User: How does this antibody Fv sit on its target, human acetyl-coenzyme A thioesterase (ACOT12)?

Target: CIHWDISKQASLSDSNVEALKKLAAKRGWEVTSTVEKIKIYTLEEHDVLSVWVEKHVGSPAHLAYRLLSDFTKRPLWDPHFVSCEVIDWVSEDDQLYHITCPILNDDKPKDLVVLVSRRKPLKDGNTYTVAVKSVILPSVPPSPQYIRSEIICAGFLIHAIDSNSCIVSYFNHMSASILPYFAGNLGGWSKSIEETAASCIQFLENPPDD

Starting design: VH: EVQLVESGAEVKKPGSSVKVSCKASGYTFSRYDISWVRQAPGQGLEWMGSIIPMFDIANYAQKFQGRVTITADESTSTAYMELSSLRSEDTAVYYCARDTWEGSYYDAFDIWGQGTTVTVSS VL: QSALTQPASVSGSLGQSVTISCTGTSSDVGGYKYVHWYQQHPGKAPNLMIYDVSKRPGVSNRFSGSKSGNTASLTISGLQAEDEADYYCQSYTSSDTYVFGGGTKLTVL

Co-folded model of the target and the binder:
Amino acid sequence: CIHWDISKQASLSDSNVEALKKLAAKRGWEVTSTVEKIKIYTLEEHDVLSVWVEKHVGSPAHLAYRLLSDFTKRPLWDPHFVSCEVIDWVSEDDQLYHITCPILNDDKPKDLVVLVSRRKPLKDGNTYTVAVKSVILPSVPPSPQYIRSEIICAGFLIHAIDSNSCIVSYFNHMSASILPYFAGNLGGWSKSIEETAASCIQFLENPPDD
Amino acid sequence: EVQLVESGAEVKKPGSSVKVSCKASGYTFSRYDISWVRQAPGQGLEWMGSIIPMFDIANYAQKFQGRVTITADESTSTAYMELSSLRSEDTAVYYCARDTWEGSYYDAFDIWGQGTTVTVSS
Amino acid sequence: QSALTQPASVSGSLGQSVTISCTGTSSDVGGYKYVHWYQQHPGKAPNLMIYDVSKRPGVSNRFSGSKSGNTASLTISGLQAEDEADYYCQSYTSSDTYVFGGGTKLTVL
């Protein structure tokens, strides 16, 4: 887990984005499910499971990027997130968030401190990037109310198709500490992902009043 | 103070091109869409296209596809609209407008330029 | 391309109320789409008055917006001479375009 250091903001931002792009570029992704044109891929490495969820979305890519970049709106579509509060508006492209999650089973709820880094397409490119990684922030230490958890590498790649549509790909390099959060069993795990993806698509195609 | 200031009036001949500038000040230019809207004499408002400066993605109304090019220069906080193959019916006032998506104000044009009169005459 | 339908003109006397309609479809005015209202005096740029059904800060309480089904409405109460202007509704379509109504000329008196 990376310690946050404002003096290294640009390199930490670039590292966050690069980690997501490297995850997406890995070989060996296998289709596990295709339901209602939602494709779910998995990649197993050692004892770590990575997930890639892909869907065509009837929303302009730039709008999807704006909506998905704003993690204060994440709880509106993602039932796994209770609150997402900005800790620091570090820059135009980087924000720190404190995230809380619902209680699962009989354990304490989990929380996260993450860096969200975003990028517009390069010249002549068509891919938007929203990268998410946990950081250690001394001003927001773990508290007894939560189990401080870690996102190793997660985020969205948003590929523009035309002025009205895009392909949204969500990636998550799951650590063992997050895996039970998304899965009760194989069927429950896949269904939870499918339901979350459907909710995300509905949110992107029907943005909130705010 | 948030402002959009457009370039001055233009008189053009049919078949030529015009490029109108729109300089933004008082806000972070790259975070908002800029749209171009025109109004022919005695007529209503007509959306031509938009750009998000952050992503360098432009969208165009079908009517103008192939004739309009919208660009942005982040270093000068300026958007541009270029309309080619001008005809007399392109005589209009051309507005730039900022599109907002913050707070409760989605897809509204909250700040407008003063308008640029383009006259196409033979 | 579908324009939103507005009456070409409406009129009212000083102190009365008028309502300007803006009719579209379920893919623009209806459902979840926002409808905004602009006032334009001659020779001037449009001015945003109503964010969907909410009044822009600094706009007189005499202006109000509403929406029901596929029709949005702008109501102006207590008409004053300076309310004489053109009024446009505007929405965002599912095809990633902005669409304006044809405009309504409000005449006071």
């Amino acid at each position: 887990c990376i310690h946050w250091d404002i003096s290294k903001q640009a390199s930490l931002s670039d590292s966050n984005v690069e980690a997501l792009k490297k995850l997406a570029a890995k070989r060996g992704w296998e289709v596990t499910s295709t339901v209602e044109k939602i494709k779910i891929y998995t990649l197993e490495e050692h004892d770590v499971l990575s997930v890639w969820v892909e869907k065509h979305v009837g929303s302009p890519a730039h709008l999807a990027y704006r909506l998905l970049s704003d993690f204060t709106k994440r709880p509106l579509w993602d039932p796994h997130f209770v609150s997402c509060e900005v800790i620091d508006w570090v820059s135009e492209d980087d924000q720190l968030y404190h995230i809380t999650c619902p209680i699962l089973n009989d354990d304490k709820p989990k929380d996260l401190v993450v860096l969200v880094s975003r990028r517009k397409p390069l010249k002549d490119g068509n891919t938007y990037t929203v990268a998410v990684k946990s950081v250690i922030l001394p001003s927001v230490p773990p508290s007894p109310q939560y189990i401080r958890s870690e996102i190793i590498c997660a985020g969205f790649l948003i590929h523009a198709i035309d002025s009205n549509s895009c392909i949204v790909s969500y990636f998550n390099h799951m650590s063992a500490s997050i895996l039970p959060y998304f899965a009760g069993n194989l069927g429950g795990w896949s269904k939870s992902i499918e339901e979350t993806a459907a909710s995300c698509i509905q949110f992107l195609e029907n943005p909130p009043d705010d | 103070e948030v402002q959009l200031v457009e370039s001055g009036a233009e008189v053009k001949k049919p078949g030529s091109s015009v490029k109108v500038s729109c300089k933004a000040s008082g806000y972070t230019f790259s975070r908002y869409d800029i749209s171009w809207v025109r109004q022919a004499p005695g007529q209503g408002l007509e959306w031509m296209g938009s750009i998000i400066p952050m992503f360098d993605i432009a969208n165009y109304a079908q009517k103008f596809q192939g004739r309009v090019t919208i660009t942005a220069d982040e270093s000068t906080s300026t958007a541009y609209m270029e309309l080619s193959s001008l005809r007399s019916e392109d005589t209009a006032v051309y507005y730039c407008a900022r599109d907002t998506w913050e707070g409760s104000y989605y897809d509204a044009f909250d700040i407008w330029g003063q308008g640029t009169t383009v006259t196409v005459s033979s | 391309q579908s324009a939103l339908t507005q009456p070409a003109s409406v009129s009212g006397s000083l102190g009365q109320s008028v309502t300007i309609s803006c009719t579209g479809t379920s893919s623009d005015v209806g459902g979840y789409k926002y409808v905004h209202w602009y006032q334009q005096h001659p020779g001037k740029a449009p001015n945003l008055m109503i964010y969907d059904v909410s009044k822009r800060p600094g706009v007189s309480n005499r202006f109000s917006g509403s929406k029901s089904g596929n029709t949005a409405s702008l109501t102006i109460s207590g008409l004053q001479a300076e309310d004489e202007a053109d009024y446009y509704c505007q929405s965002y379509t599912s095809s990633d375009t902005y669409v304006f109504g044809g405009g309504t000329k409000l005449t006071v008196l």

Model: It has no reliable placement on the target. All structures and outcomes here are computed, and none is confirmed by experiment. Residues are numbered sequentially along each chain.

User: I'm thinking about heavy-chain W101->Y. Worth it?

Model: Not for binding; the mutant is predicted to fare as poorly as the start. A smaller aromatic ring in CDR-H3 leaves the placement unresolved. The start remains the incumbent, the best design so far and the basis for the next mutant.

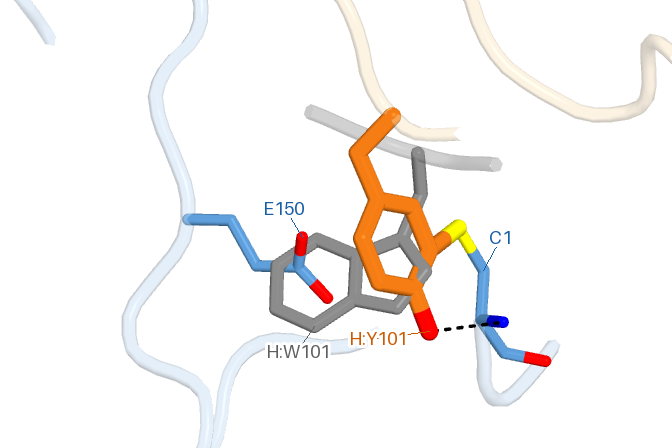
Heavy-chain W101->Y near target C1 and E150, with the old binder overlaid on the new pose, the old side chain gray, the new one orange and target residues blue. In every panel, a dashed line is a polar contact in that particular model; the description keeps to bonds found in a majority of the models.

User: Is complex formation favoured or disfavoured by heavy-chain M54->W/F55->D with light-chain S95->H?

Model: Neither; the prediction is equally poor. These replacements add bulk and charge to CDR-H2 and an imidazole to CDR-L3, but yield no dependable contacts to interpret.

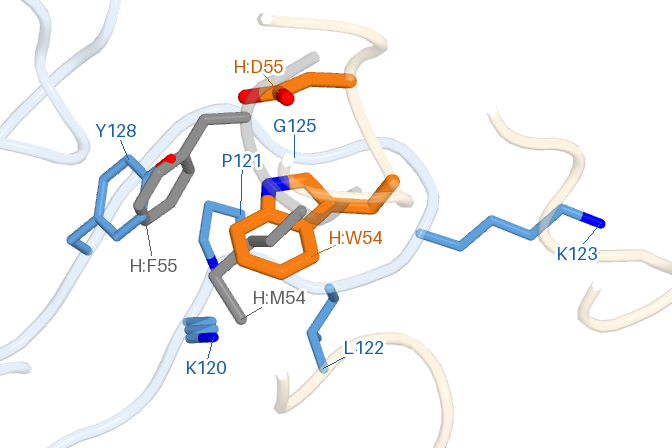
Overlay of heavy-chain M54->W/F55->D near target K120, L122, K123 and Y128.

User: Would you expect heavy-chain W101->Q/Y106->D with light-chain D96->T to loosen the hold?

Model: No, the predicted hold stays just as poor. Two CDR-H3 aromatics become polar and CDR-L3 loses a charge, yet the Fv still finds no definite position.

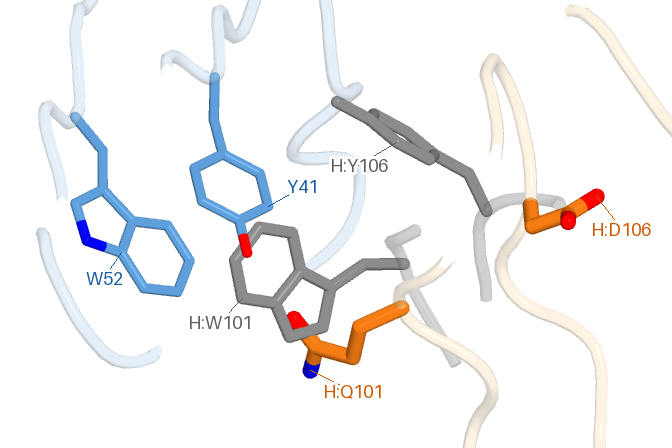
Overlay of heavy-chain W101->Q/Y106->D near target Y41 and W52.

User: Is binding diminished by heavy-chain W101->R with light-chain K33->N/H36->S?

Model: No, predicted binding is greatly enhanced, and this mutant becomes the incumbent. The Fv now has a defined pose, with heavy-chain R101 grazing target A25 and K26. Neither CDR-L1 replacement makes a persistent contact. Flexible, hydrogen-bonding arginine may suit this helix end better than tryptophan, but such light contact hardly explains the gain, and the three replacements cannot be credited separately.

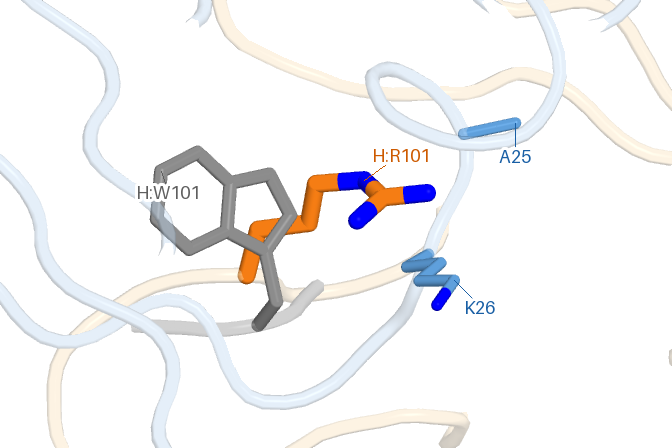
Overlay of heavy-chain W101->R near target A25 and K26.

User: How would heavy-chain D107->Q with light-chain Y32->E change the interaction?

Model: It likely wouldn't, by the prediction, so the incumbent stays. In CDR-H3, D107 forms a salt bridge with target R27, whereas neutral glutamine only brushes R27 and G28. New hydrogen bonds from heavy-chain G103 and Y106 to the target backbone may compensate. Light-chain position 32 makes no lasting contact either way.

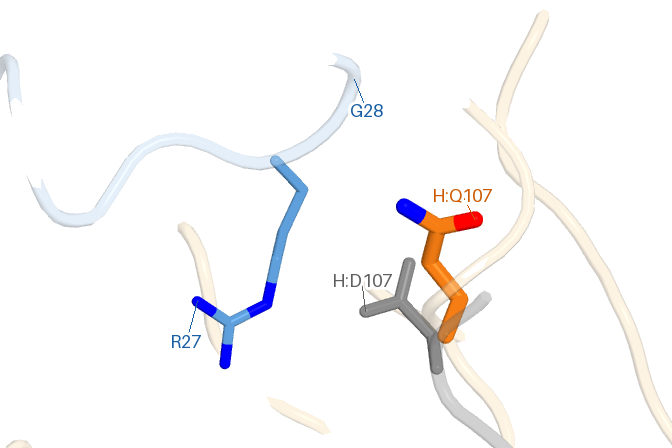
Heavy-chain D107->Q near target R27 and G28.

User: How should heavy-chain E102->D with light-chain N33->K rank against the incumbent?

Model: About level in predicted binding, so neither is kept. Both positions previously lack stable contacts. Now the shorter acid in CDR-H3 rests against target W29 and Y41, and the lysine forms a salt bridge with target E30. Heavy-chain R31, however, loses its hydrogen bond to target Y41. New contacts need not bring a net gain.

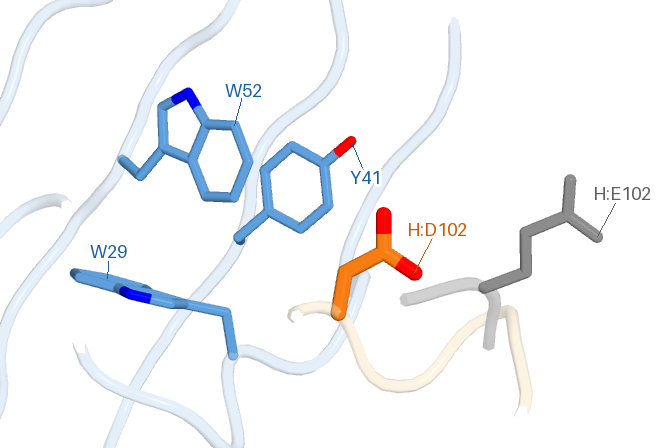
Overlay of heavy-chain E102->D near target W29, Y41 and W52.

User: Is light-chain S54->N worth making?

Model: Not for binding; little change is expected, and the incumbent stays. This CDR-L2 position engages the target with neither side chain. Elsewhere, contacts reshuffle, with heavy-chain R31 switching its hydrogen bond from target Y41 to H56.

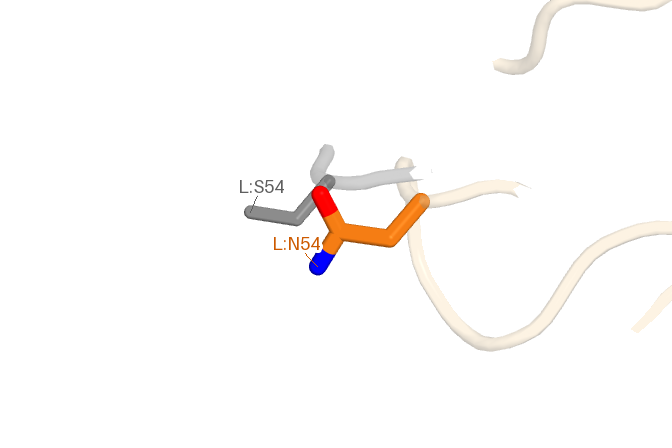
Light-chain S54->N, with no target residue close enough to draw.

User: Is complex formation favoured or disfavoured by light-chain D28->N/Y34->D/K55->N?

Model: Neither; modelled binding is about the same. These CDR-L1 and CDR-L2 positions have no consistent target contact before or after, which may explain why the charge changes are tolerated. Heavy-chain S104 picks up contacts with target W29, but the incumbent stands.

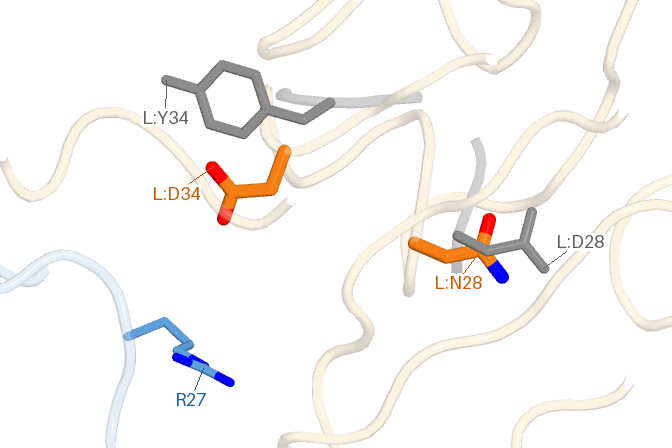
Light-chain D28->N/Y34->D with target R27.

User: Would you expect heavy-chain Y105->G with light-chain N33->K to loosen the hold?

Model: No, it is predicted to tighten, and both replacements carry forward. In CDR-H3, Y105 has no regular partner, while glycine lightly meets target G28 and W29. The restored light-chain K33 pairs with target E30. Heavy-chain S30, F55 and E74 gain contacts with target H159, S169 and N126, respectively.

Removing the ring may let the loop settle closer. The same lysine salt bridge brings no gain alongside heavy-chain E102->D, which points toward the glycine without isolating it.

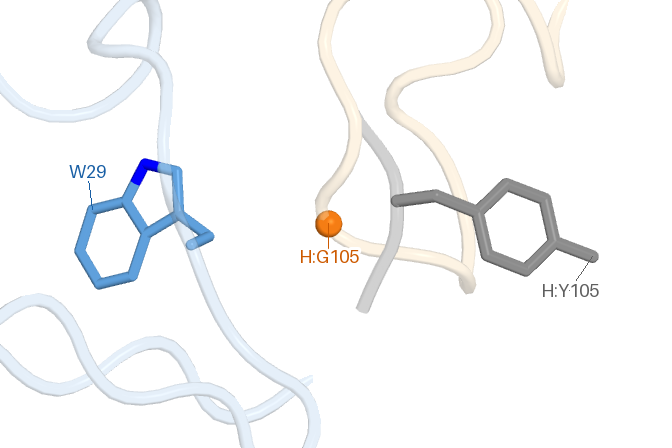
Overlay of heavy-chain Y105->G near target W29.

User: Is binding diminished in the light-chain Y92->D/D96->T mutant?

Model: No, it is predicted to be roughly undiminished, and the incumbent remains. In CDR-L3, Y92 lies against target R27 and hydrogen-bonds to its backbone, while aspartate only skims target G28. Light-chain position 96 trades a salt bridge with target K26 for packing on A25. New contacts between light-chain Y32 and target E30 may offset the losses.

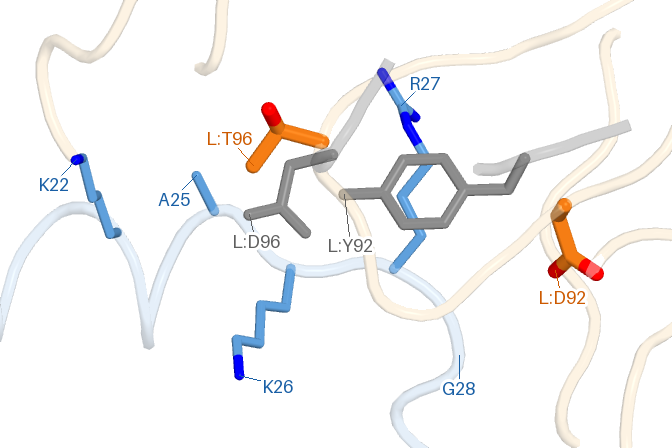
Light-chain Y92->D/D96->T near target A25, K26, R27 and G28.

User: How would heavy-chain M54->R/I57->L change the interaction?

Model: It is predicted to weaken it, so the pair is dropped. In CDR-H2, M54 nestles against target H159 and I167. Arginine keeps the backbone hydrogen bonds and H159 contact but loses I167. It forms a salt bridge with target E54, while heavy-chain R31 loses its own bridge to that residue and heavy-chain F55 leaves target W52 and S169.

Leucine preserves isoleucine's contacts with target K21 and A25. A charge disrupting hydrophobic packing is thus the likelier cause, though the replacements come together.

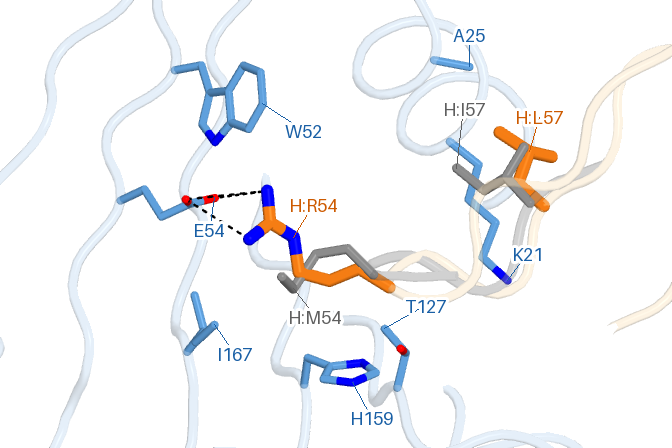
Heavy-chain M54->R/I57->L near target K21, A25, E54, H159 and I167.

User: Where should heavy-chain E102->D/G103->S with light-chain S36->H rank?

Model: Slightly above the incumbent in predicted binding, so all three are kept. Heavy-chain position 102 grazes target K39 and Y41 with either acid, and position 103 goes from faint contact with target V31, K39 and Y41 to K39 alone. Light-chain position 36 still has no firm target contact, but nearby Y34 gains a hydrogen bond to target E30. The small benefit may come indirectly from loop shape.

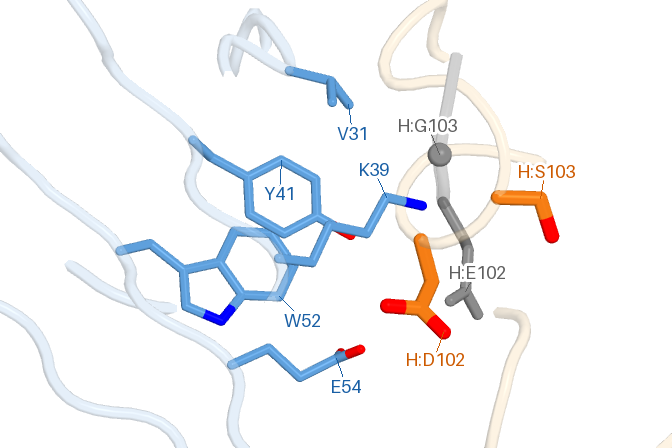
Heavy-chain E102->D/G103->S near target V31, K39 and Y41.

User: What about heavy-chain D102->F? Worth it?

Model: Probably not; binding is predicted to fall, and the aspartate stays. Phenylalanine exchanges marginal contacts with target K39 and Y41 for packing against W52. Meanwhile, heavy-chain D99 loses its salt bridge to target R27, and heavy-chain D56 and I57 lose a hydrogen bond to target T127 and packing on target A25, respectively. Accommodating the ring seems to disturb the wider interface.

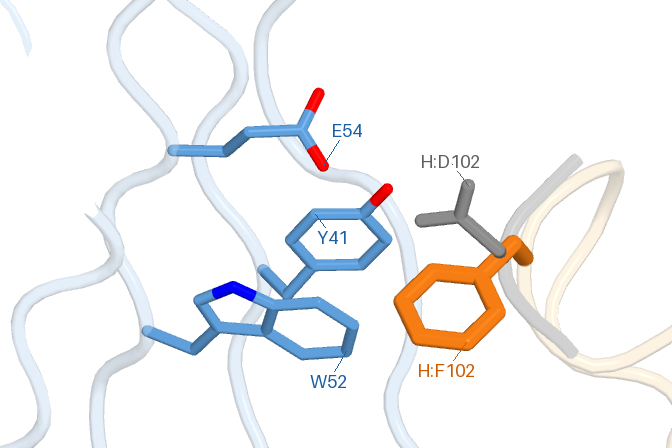
Heavy-chain D102->F near target Y41, W52 and E54.

User: Is complex formation favoured or disfavoured by heavy-chain R101->F with light-chain Y32->H/Y92->E?

Model: Strongly disfavoured in the prediction, so the incumbent stays. There, heavy-chain R101 hydrogen-bonds to the backbone of target A24 and K26 and leans on R27 and W52. Phenylalanine lies against target A25, K26, R27 and W29, but its ring cannot donate those bonds. Heavy-chain D56 also loses bonds to the backbone of target N126 and T127.

Light-chain position 32 stays disengaged, and position 92 still contacts target R27. Losing arginine's hydrogen bonds is a plausible cause, though the light-chain replacements may contribute.

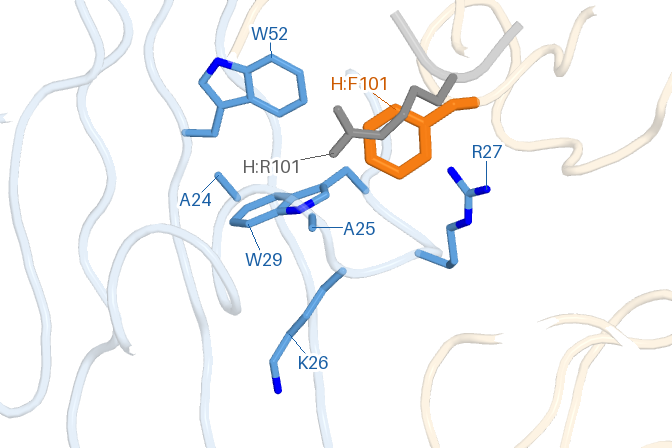
Heavy-chain R101->F near target A24, K26, R27, W29 and W52.

User: Which design is best overall, and what does this target want?

Model: The best predicted design is: VH: EVQLVESGAEVKKPGSSVKVSCKASGYTFSRYDISWVRQAPGQGLEWMGSIIPMFDIANYAQKFQGRVTITADESTSTAYMELSSLRSEDTAVYYCARDTRDSSGYDAFDIWGQGTTVTVSS VL: QSALTQPASVSGSLGQSVTISCTGTSSDVGGYKYVHWYQQHPGKAPNLMIYDVSKRPGVSNRFSGSKSGNTASLTISGLQAEDEADYYCQSYTSSDTYVFGGGTKLTVL

It carries heavy-chain W101->R/E102->D/G103->S/Y105->G and ranks far above the start in predicted binding. Both early light-chain replacements have reverted, so every net change lies in CDR-H3.

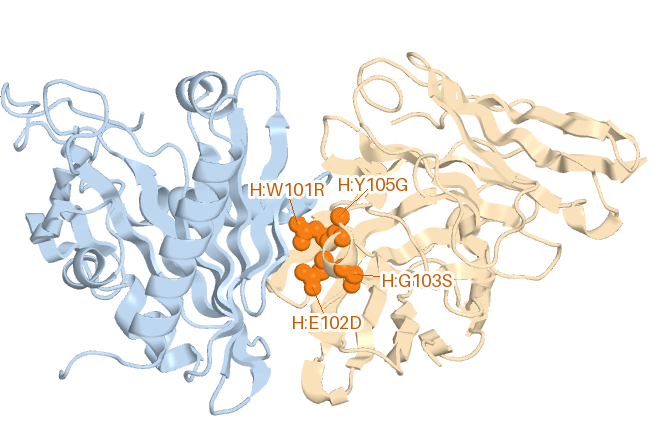
The final complex, with the target pale blue, the binder pale orange and side chains differing from the start as orange spheres.

The predictions favour hydrophobic side chains in heavy-chain CDR-H2: M54 against target H159 and I167, aromatic F55 against target W52, L157 and F171, and I52 and I57 against target A25. Beside them, heavy-chain D56 and framework E74 hydrogen-bond around target N126, and heavy-chain R31 supplies a positive charge for target E54.

Around target R27, they favour acids at heavy-chain 33 and 99, tyrosine at light-chain 98, and arginine at heavy-chain 101, which bonds to the target backbone despite the nearby like charge. Small residues appear to suit heavy-chain 102, 103 and 105. Heavy-chain D107 and light-chain Y92 and D96 make contacts but tolerate the replacements tried.

The clearest thing to avoid is phenylalanine at heavy-chain 102. Arginine at heavy-chain 54 and aromatics at heavy-chain 101 also look unfavourable, although that evidence comes largely from combined replacements.